Q: The target is a winged helix-turn-helix transcriptional regulator from Candidatus Aenigmatarchaeota archaeon: MIVDKKEIILKILREHPDGLTIQEISKLGKMSRITATIYIHELLGEGKVVERKIGAYRLLYLKEKYLESVKEKEIIEKIKEKIK

The starting antibody Fv, with heavy (HC) and light (LC) chains each numbered sequentially: VH: EVQLVESGGGLVKPGGSLRLSCAASGFTLLNYYLHWVRQTPEKRLEWVATIRIRIDTTYFPDSVKGRFTISRDNAKNSLYLQMNSLRAEDTAVYYCARTPAGTPLEGFRGEDVWGQGTTVTVSS VL: DIVMTQTPLSLSVTPGQPASISCKSSQRVASILDLSDLNWYLQKPGQSPQLLIYYASFRASGVPDRFSGSGSGTDFTLKISRVEAEDVGVYYCMQHSFNTRTFGGGTKVEIK

Here is the predicted structure of the unmutated complex.
């Protein structure tokens, strides 16, 4: 059976919620960097993946995992303000 | 009881090699970043190496890149730092430390753990 | 390469008085969700470093509330509202990014 390249990337990002570069995604997904880039751009446009830029590097996250971190930040900020 | 214990330090001549060990207990390495940080005689802290265990990816500063490598033994829950072509400026106390992986917020909830350090002296 | 500069280099404090330590970076410190990737560590005499503050302002587990961190971008501050004898040691800031970690030069805090 042939597995959709976008589903491979989503599975990899689900397994690595702390983010991956395009190069790491291509290695783990056993696809070329060019192929990974094409599908990552599609996933970004579909709103399934989030990108964080750090200097010359781009870290990719599964959007649902990134949003979980937003909720955690909001909880931590409420605790910090309550203590003050 | 989470612990990291470094070992393998010693005296070595310039150009020599040494292998440091970091033994972990109370947790499995798979869900963590492991770091090597050294402290010079002048008390400066310098990052030396990081491994992201789950994807077996290593990162090094230019000062040690090509001379230092990381390996691991999952059965012994241990990390190794192989140091080659040692120089006088590599003299330091070497610490291993961990930070959590598995969320976008690295170091989440302030869960860093450090070992006690092992001393490396590079001298003629 | 990013450079982290701490001031002062040393600080001699009467017990019960406040202390303030500055950490400035040569480039904007990386952030995620508007949380700066900036930590503070204390190394007490004869011990390994221990985490005090993460994300510039969050206290690590077990750290007393007299320690507070603030700042963003390139300017960060650690404050100790009332210095105690157990707070003696060397304080370090550290920025971390995807593939680098850089420590400040350290600030030695002593009791006078």
């Amino acid at each position: 059976m042939i597995v959709d390249k976008k589903e491979i990337i989503l599975k990899i990002l689900r397994e690595h919620p702390d983010g991956l570069t395009i190069q790491e995604i291509s290695k783990l997904g056993k696809m070329s960097r060019i192929t990974a880039t094409i599908y990552i751009h599609e996933l970004l446009g579909e709103g399934k993946v989030v990108e964080r830029k750090i200097g010359a590097y781009r870290l990719l996250y599964l959007k649902e995992k990134y949003l979980e971190s937003v909720k955690e930040k909001e909880i931590i900020e409420k605790i910090k303000e309550k203590i003050k | 009881e989470v612990q990291l214990v470094e070992s393998g330090g010693g005296l070595v001549k310039p150009g020599g090699s040494l292998r440091l060990s970091c033994a972990a207990s109370g947790f499995t390495l798979l869900n963590y970043y492991l770091h090597w940080v050294r402290q010079t005689p002048e008390k400066r802290l310098e990052w030396v190496a990081t491994i992201r265990i789950r994807i077996d990816t290593t990162y090094f500063p230019d000062s040690v890149k090509g001379r230092f490598t990381i390996s691991r033994d999952n059965a012994k829950n241990s990390l190794y730092l192989q140091m080659n072509s040692l120089r006088a400026e590599d003299t330091a106390v070497y610490y291993c430390a961990r930070t959590p992986a598995g969320t976008p917020l690295e170091g989440f909830r302030g869960e860093d753990v450090w070992g006690q350090g092992t001393t490396v002296t590079v001298s003629s | 390469d990013i450079v982290m500069t701490q001031t002062p280099l040393s600080l001699s404090v009467t017990p019960g008085q406040p202390a303030s330590i500055s950490c400035k970076s040569s480039q904007r410190v990386a952030s995620i969700l508007d949380l700066s990737d900036l930590n503070w560590y204390l190394q007490k005499p004869g011990q390994s470093p221990q985490l005090l503050i993460y994300y510039a302002s969050f206290r690590a587990s077990g750290v007393p509330d007299r320690f507070s961190g603030s700042g963003s971008g390139t300017d960060f501050t650690l404050k100790i509202s009332r210095v105690e004898a157990e707070d003696v040691g060397v304080y370090y800031c550290m920025q971390h990014s995807f593939n680098t970690r850089t420590f400040g030069g350290g600030t030695k805090v002593e009791i006078k």

A: All structures and binding outcomes here are computed predictions, not measurements.

Q: What does HC I53A do to binding strength?

A: Predicted strength is about the same, so the start remains the baseline. HC Ile53 has no steady target contact, and alanine only grazes target His16. Nearby, HC Ile55 loses its packing against target His16 and Leu20 at no evident cost.

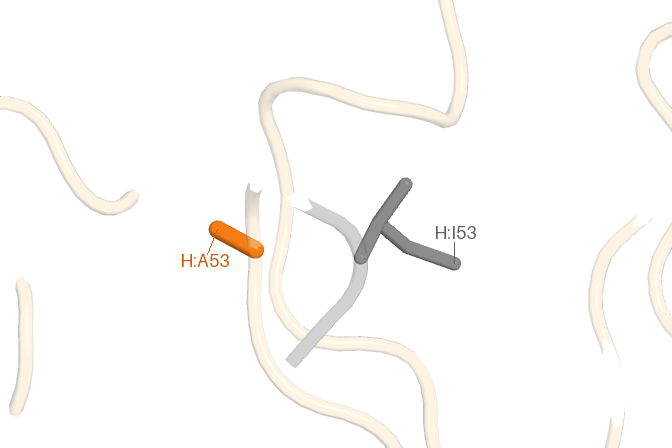
HC I53A, with the old side chain gray and the new orange; target residues, blue in other close-ups, are too distant to appear. These views use one predicted model apiece and draw its polar contacts as dashes; the text follows the consensus of the predictions, so the two can differ.

Q: Would HC G107A disrupt binding?

A: No, it is predicted to enhance binding, and it joins the baseline. Unlike glycine, alanine lightly touches target Asp18. The hydrogen bond from HC Gly102 to that residue becomes backbone-to-backbone, and HC Leu105 gains target Lys73, while HC Phe108 leaves target Glu72. Alanine may steady CDR-H3 by restricting its backbone.

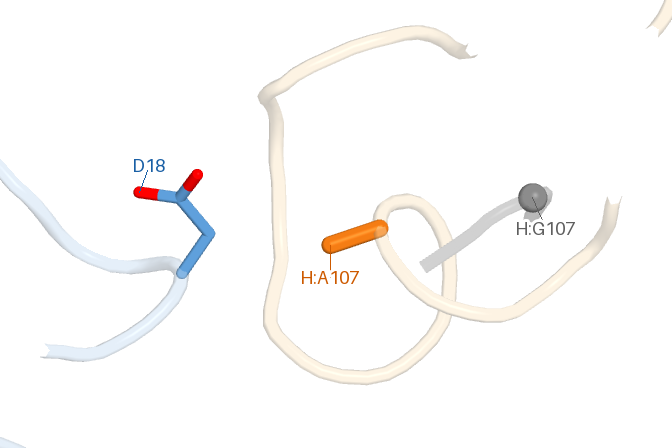
HC G107A beside target Asp18, with the old binder overlaid on the new pose.

Q: How would you describe the impact of HC Y33F?

A: Negative, by prediction, so tyrosine stays. Removing its hydroxyl removes a hydrogen bond to target Asp18, which probably outweighs a new salt bridge between HC Arg52 and target Glu24.

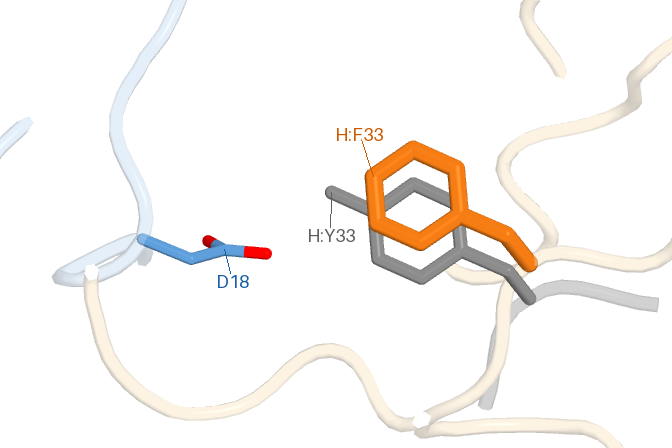
HC Y33F beside target Asp18.

Q: What happens with HC Y33S and LC F58I together?

A: Modelled binding weakens, and neither is kept. Serine loses the hydrogen bond to target Asp18, probably being too short, and isoleucine loses the ring's packing against target Ile76 and Glu77. Either loss could be responsible.

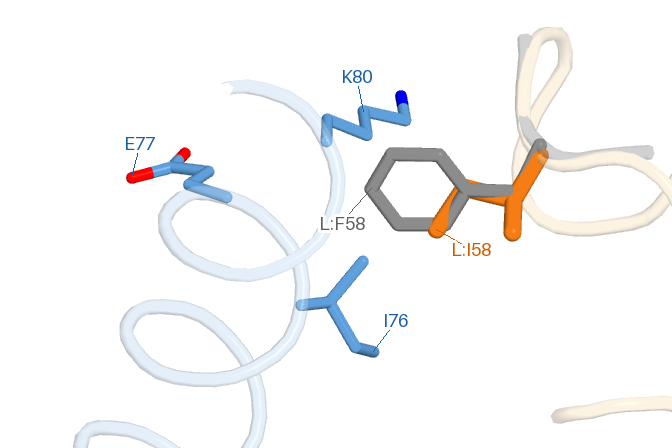
LC F58I with target Ile76, Glu77 and Lys80.

Q: Would HC T103I disrupt binding?

A: Yes, predicted binding suffers greatly, and the baseline stands. HC Thr103 hydrogen-bonds to target Glu72, which an isoleucine side chain cannot do. The variant cannot be placed reliably on the target, so that explanation is tentative.

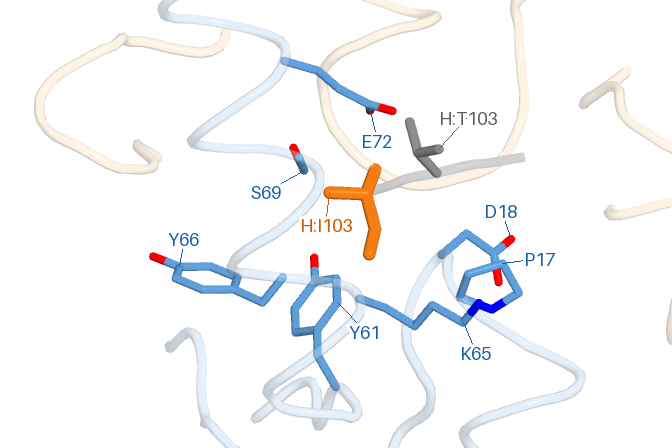
HC T103I with target residues including Tyr61, Ser69 and Glu72.

Q: How would you rate HC L30R combined with LC I32F?

A: Positive, by prediction, and both carry forward. HC position 30 has no steady target contact either way. LC Phe32 rests against target Arg52 and Tyr66 as isoleucine does, while LC Asn99 regains its starting hydrogen bond and packing with target Tyr57. The ring may fill its site better, but this round cannot separate the substitutions.

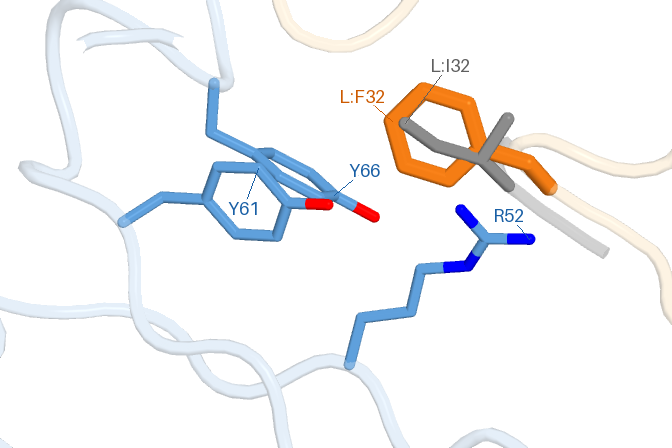
LC I32F with target Arg52, Tyr61 and Tyr66.

Q: What does HC R52H do to binding strength?

A: Computed strength falls sharply, so arginine stays. HC Arg52 forms a salt bridge with target Asp18 and a hydrogen bond to the backbone of target Gly19. Histidine merely brushes target His16 and Asp18, probably because it is shorter and mostly uncharged.

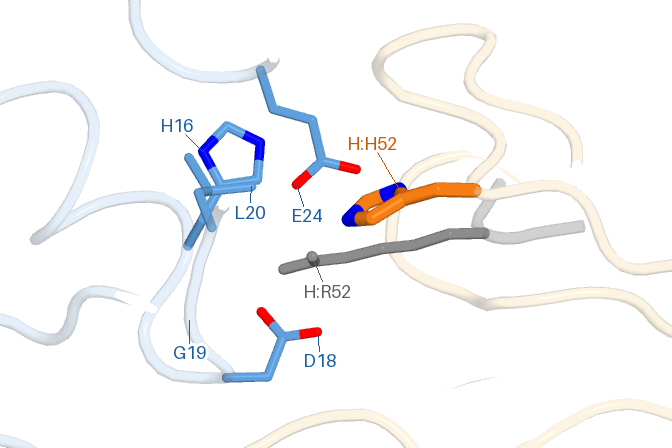
HC R52H with target His16, Asp18, Gly19, Leu20 and Glu24.

Q: Would HC I55L disturb binding?

A: Yes, binding is expected to weaken, and isoleucine is retained. Both side chains lie against target His16, Leu20, Glu24 and Leu28, so the contacts do not explain the result. Isoleucine's branching near the backbone may suit this loop better.

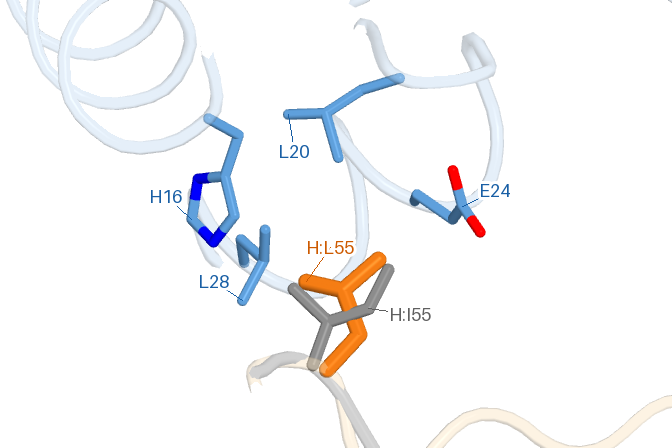
HC I55L with target His16, Leu20, Glu24 and Leu28.

Q: How would you describe the impact of LC S31Q?

A: Negligible in the prediction, so serine stays. Both residues hydrogen-bond to target Arg52 through their backbone, which may be why the side chain matters little.

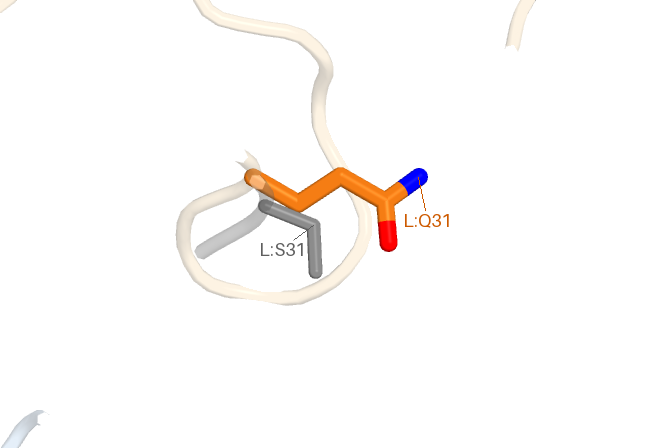
LC S31Q, with no target residue near enough to draw.

Q: How does HC L105F affect binding strength?

A: Modelled strength is essentially unaffected, and the baseline holds. Phenylalanine keeps leucine's backbone hydrogen bond to target Ser69 and its packing along target Ser69, Glu72 and Lys73. It also reaches target Ile76, without evident benefit.

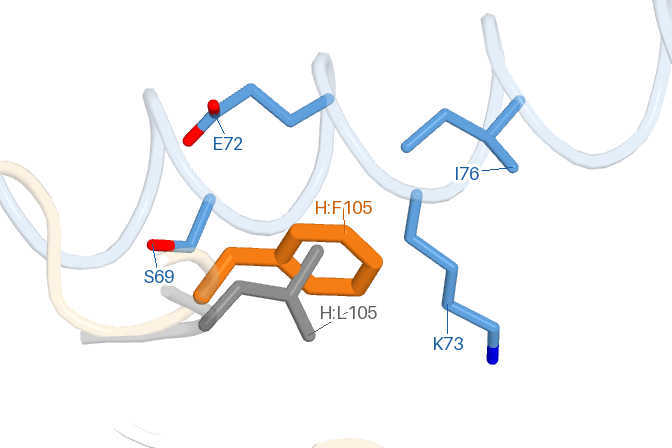
HC L105F with target Ser69, Glu72, Lys73 and Ile76.

Q: Would LC D37L disrupt binding?

A: No, predicted binding improves, and leucine enters the baseline. A salt bridge with target Arg52 gives way to a light touch on target Ile54. LC Ser31 and LC Phe32 also release that arginine, and LC Phe98 leaves target Thr21. In exchange, LC Phe32 settles against target Ile54 and Tyr61, and LC Leu33 reaches target Lys73. This more hydrophobic arrangement may be worth more than the charge pair.

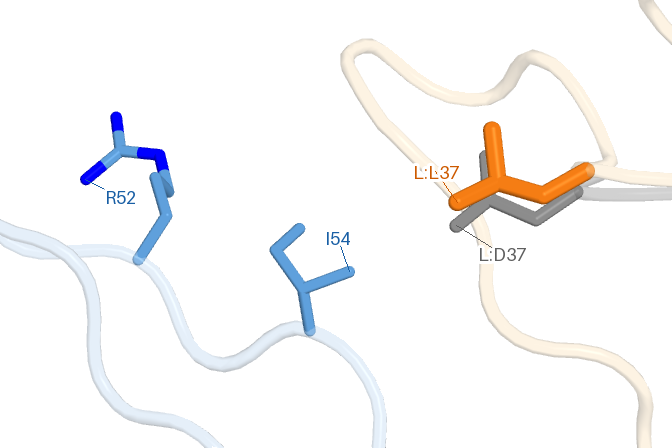
LC D37L with target Arg52 and Ile54.

Q: How would you rate HC A101N together with LC F58E?

A: Negative, as modelled, so both are dropped. HC position 101 skims target Asp18 either way. Glutamate trades the ring's packing against target Ile76, Glu77 and Lys80 for a salt bridge to that lysine, which loses its hydrogen bond with LC Ser57. Lost packing is a plausible cause, though neither substitution is tested alone.

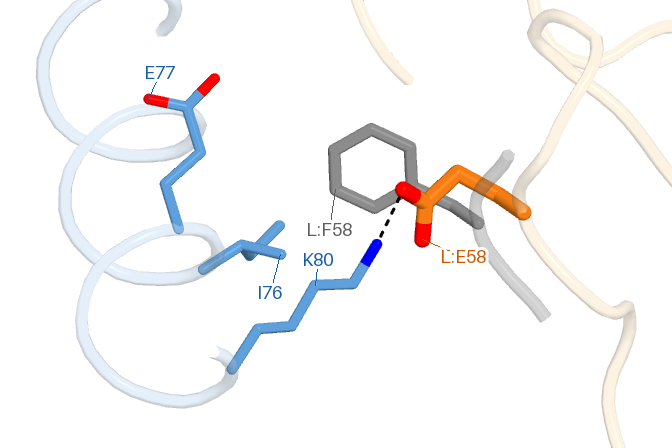
LC F58E with target Ile76, Glu77 and Lys80.

Q: What does HC Y59A do to binding strength?

A: Computed strength hardly changes, and tyrosine stays. Alanine loses the hydrogen bond to target Glu24, but HC Thr57 forms one instead, which may compensate.

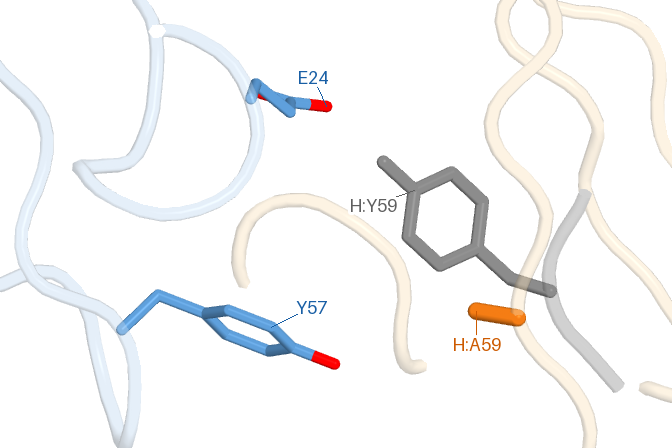
HC Y59A with target Glu24 and Tyr57.

Q: Would HC Y33G with HC P104F disrupt binding?

A: Yes, severely in the prediction, and neither is kept. Glycine loses the hydrogen bond to target Asp18. HC Pro104 nestles against target Pro17, Asp18, Tyr61 and Ser69, whereas phenylalanine only grazes target Pro17 and Ser69. It may be too bulky there, but each substitution's share is unknown.

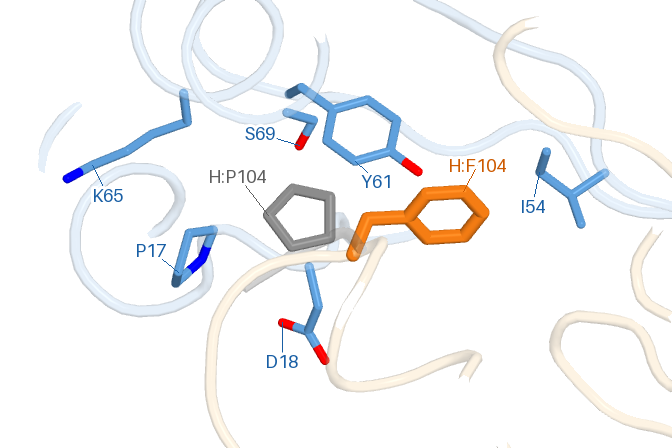
HC P104F with target residues including Pro17, Asp18, Tyr61 and Ser69.

Q: How would you describe the impact of HC I53A on the present baseline?

A: Positive, by prediction, and it is kept. Alanine lightly touches target Asp18, where isoleucine has no steady contact, and HC Tyr33 and HC Ala107 now press against that aspartate. HC Thr57 replaces HC Tyr59 in bonding to target Glu24. The same substitution is neutral in the first round, so its value appears to depend on the intervening changes.

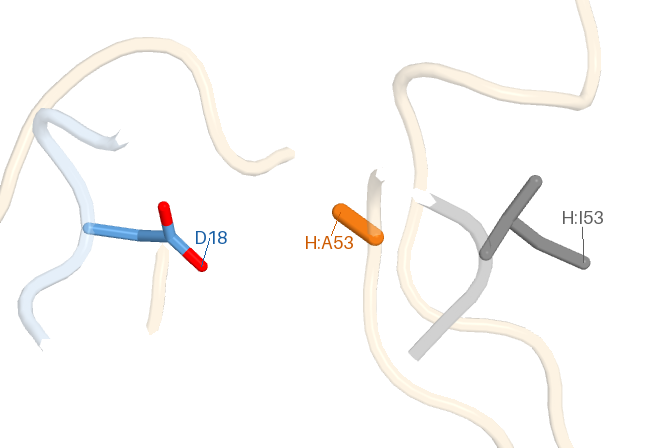
HC I53A beside target Asp18.

Q: Which design is best overall?

A: The one carrying HC L30R, I53A and G107A with LC I32F and D37L, predicted to bind far better than the start: VH: EVQLVESGGGLVKPGGSLRLSCAASGFTLRNYYLHWVRQTPEKRLEWVATIRARIDTTYFPDSVKGRFTISRDNAKNSLYLQMNSLRAEDTAVYYCARTPAGTPLEAFRGEDVWGQGTTVTVSS VL: DIVMTQTPLSLSVTPGQPASISCKSSQRVASFLDLSLLNWYLQKPGQSPQLLIYYASFRASGVPDRFSGSGSGTDFTLKISRVEAEDVGVYYCMQHSFNTRTFGGGTKVEIK

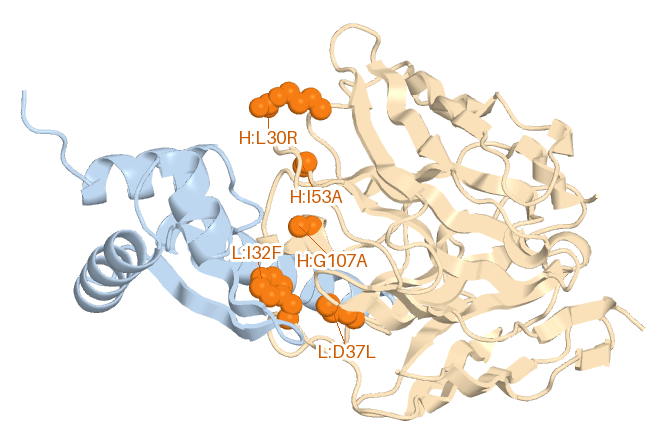
The final complex, with the target pale blue, the binder pale orange and side chains that differ from the start as orange spheres.

Q: What does this target want from a binder?

A: The predictions favor a polar grip on the target's Asp18 loop, with a hydrogen-bonding tyrosine at HC 33, a long, charged arginine at HC 52 and small alanines at HC 53 and 107. They also favor isoleucine at HC 55, threonine at HC 103 and leucine at LC 37, near target Ile54. Compact HC Pro104 and aromatic LC Phe32 and LC Phe58 appear to supply useful packing, though that evidence comes from paired substitutions.

HC 59, HC 105 and LC 31 tolerate the replacements tried. The predictions argue against removing polar partners of target Asp18, and against assuming that a conservative swap is harmless or that an extra contact or salt bridge must help.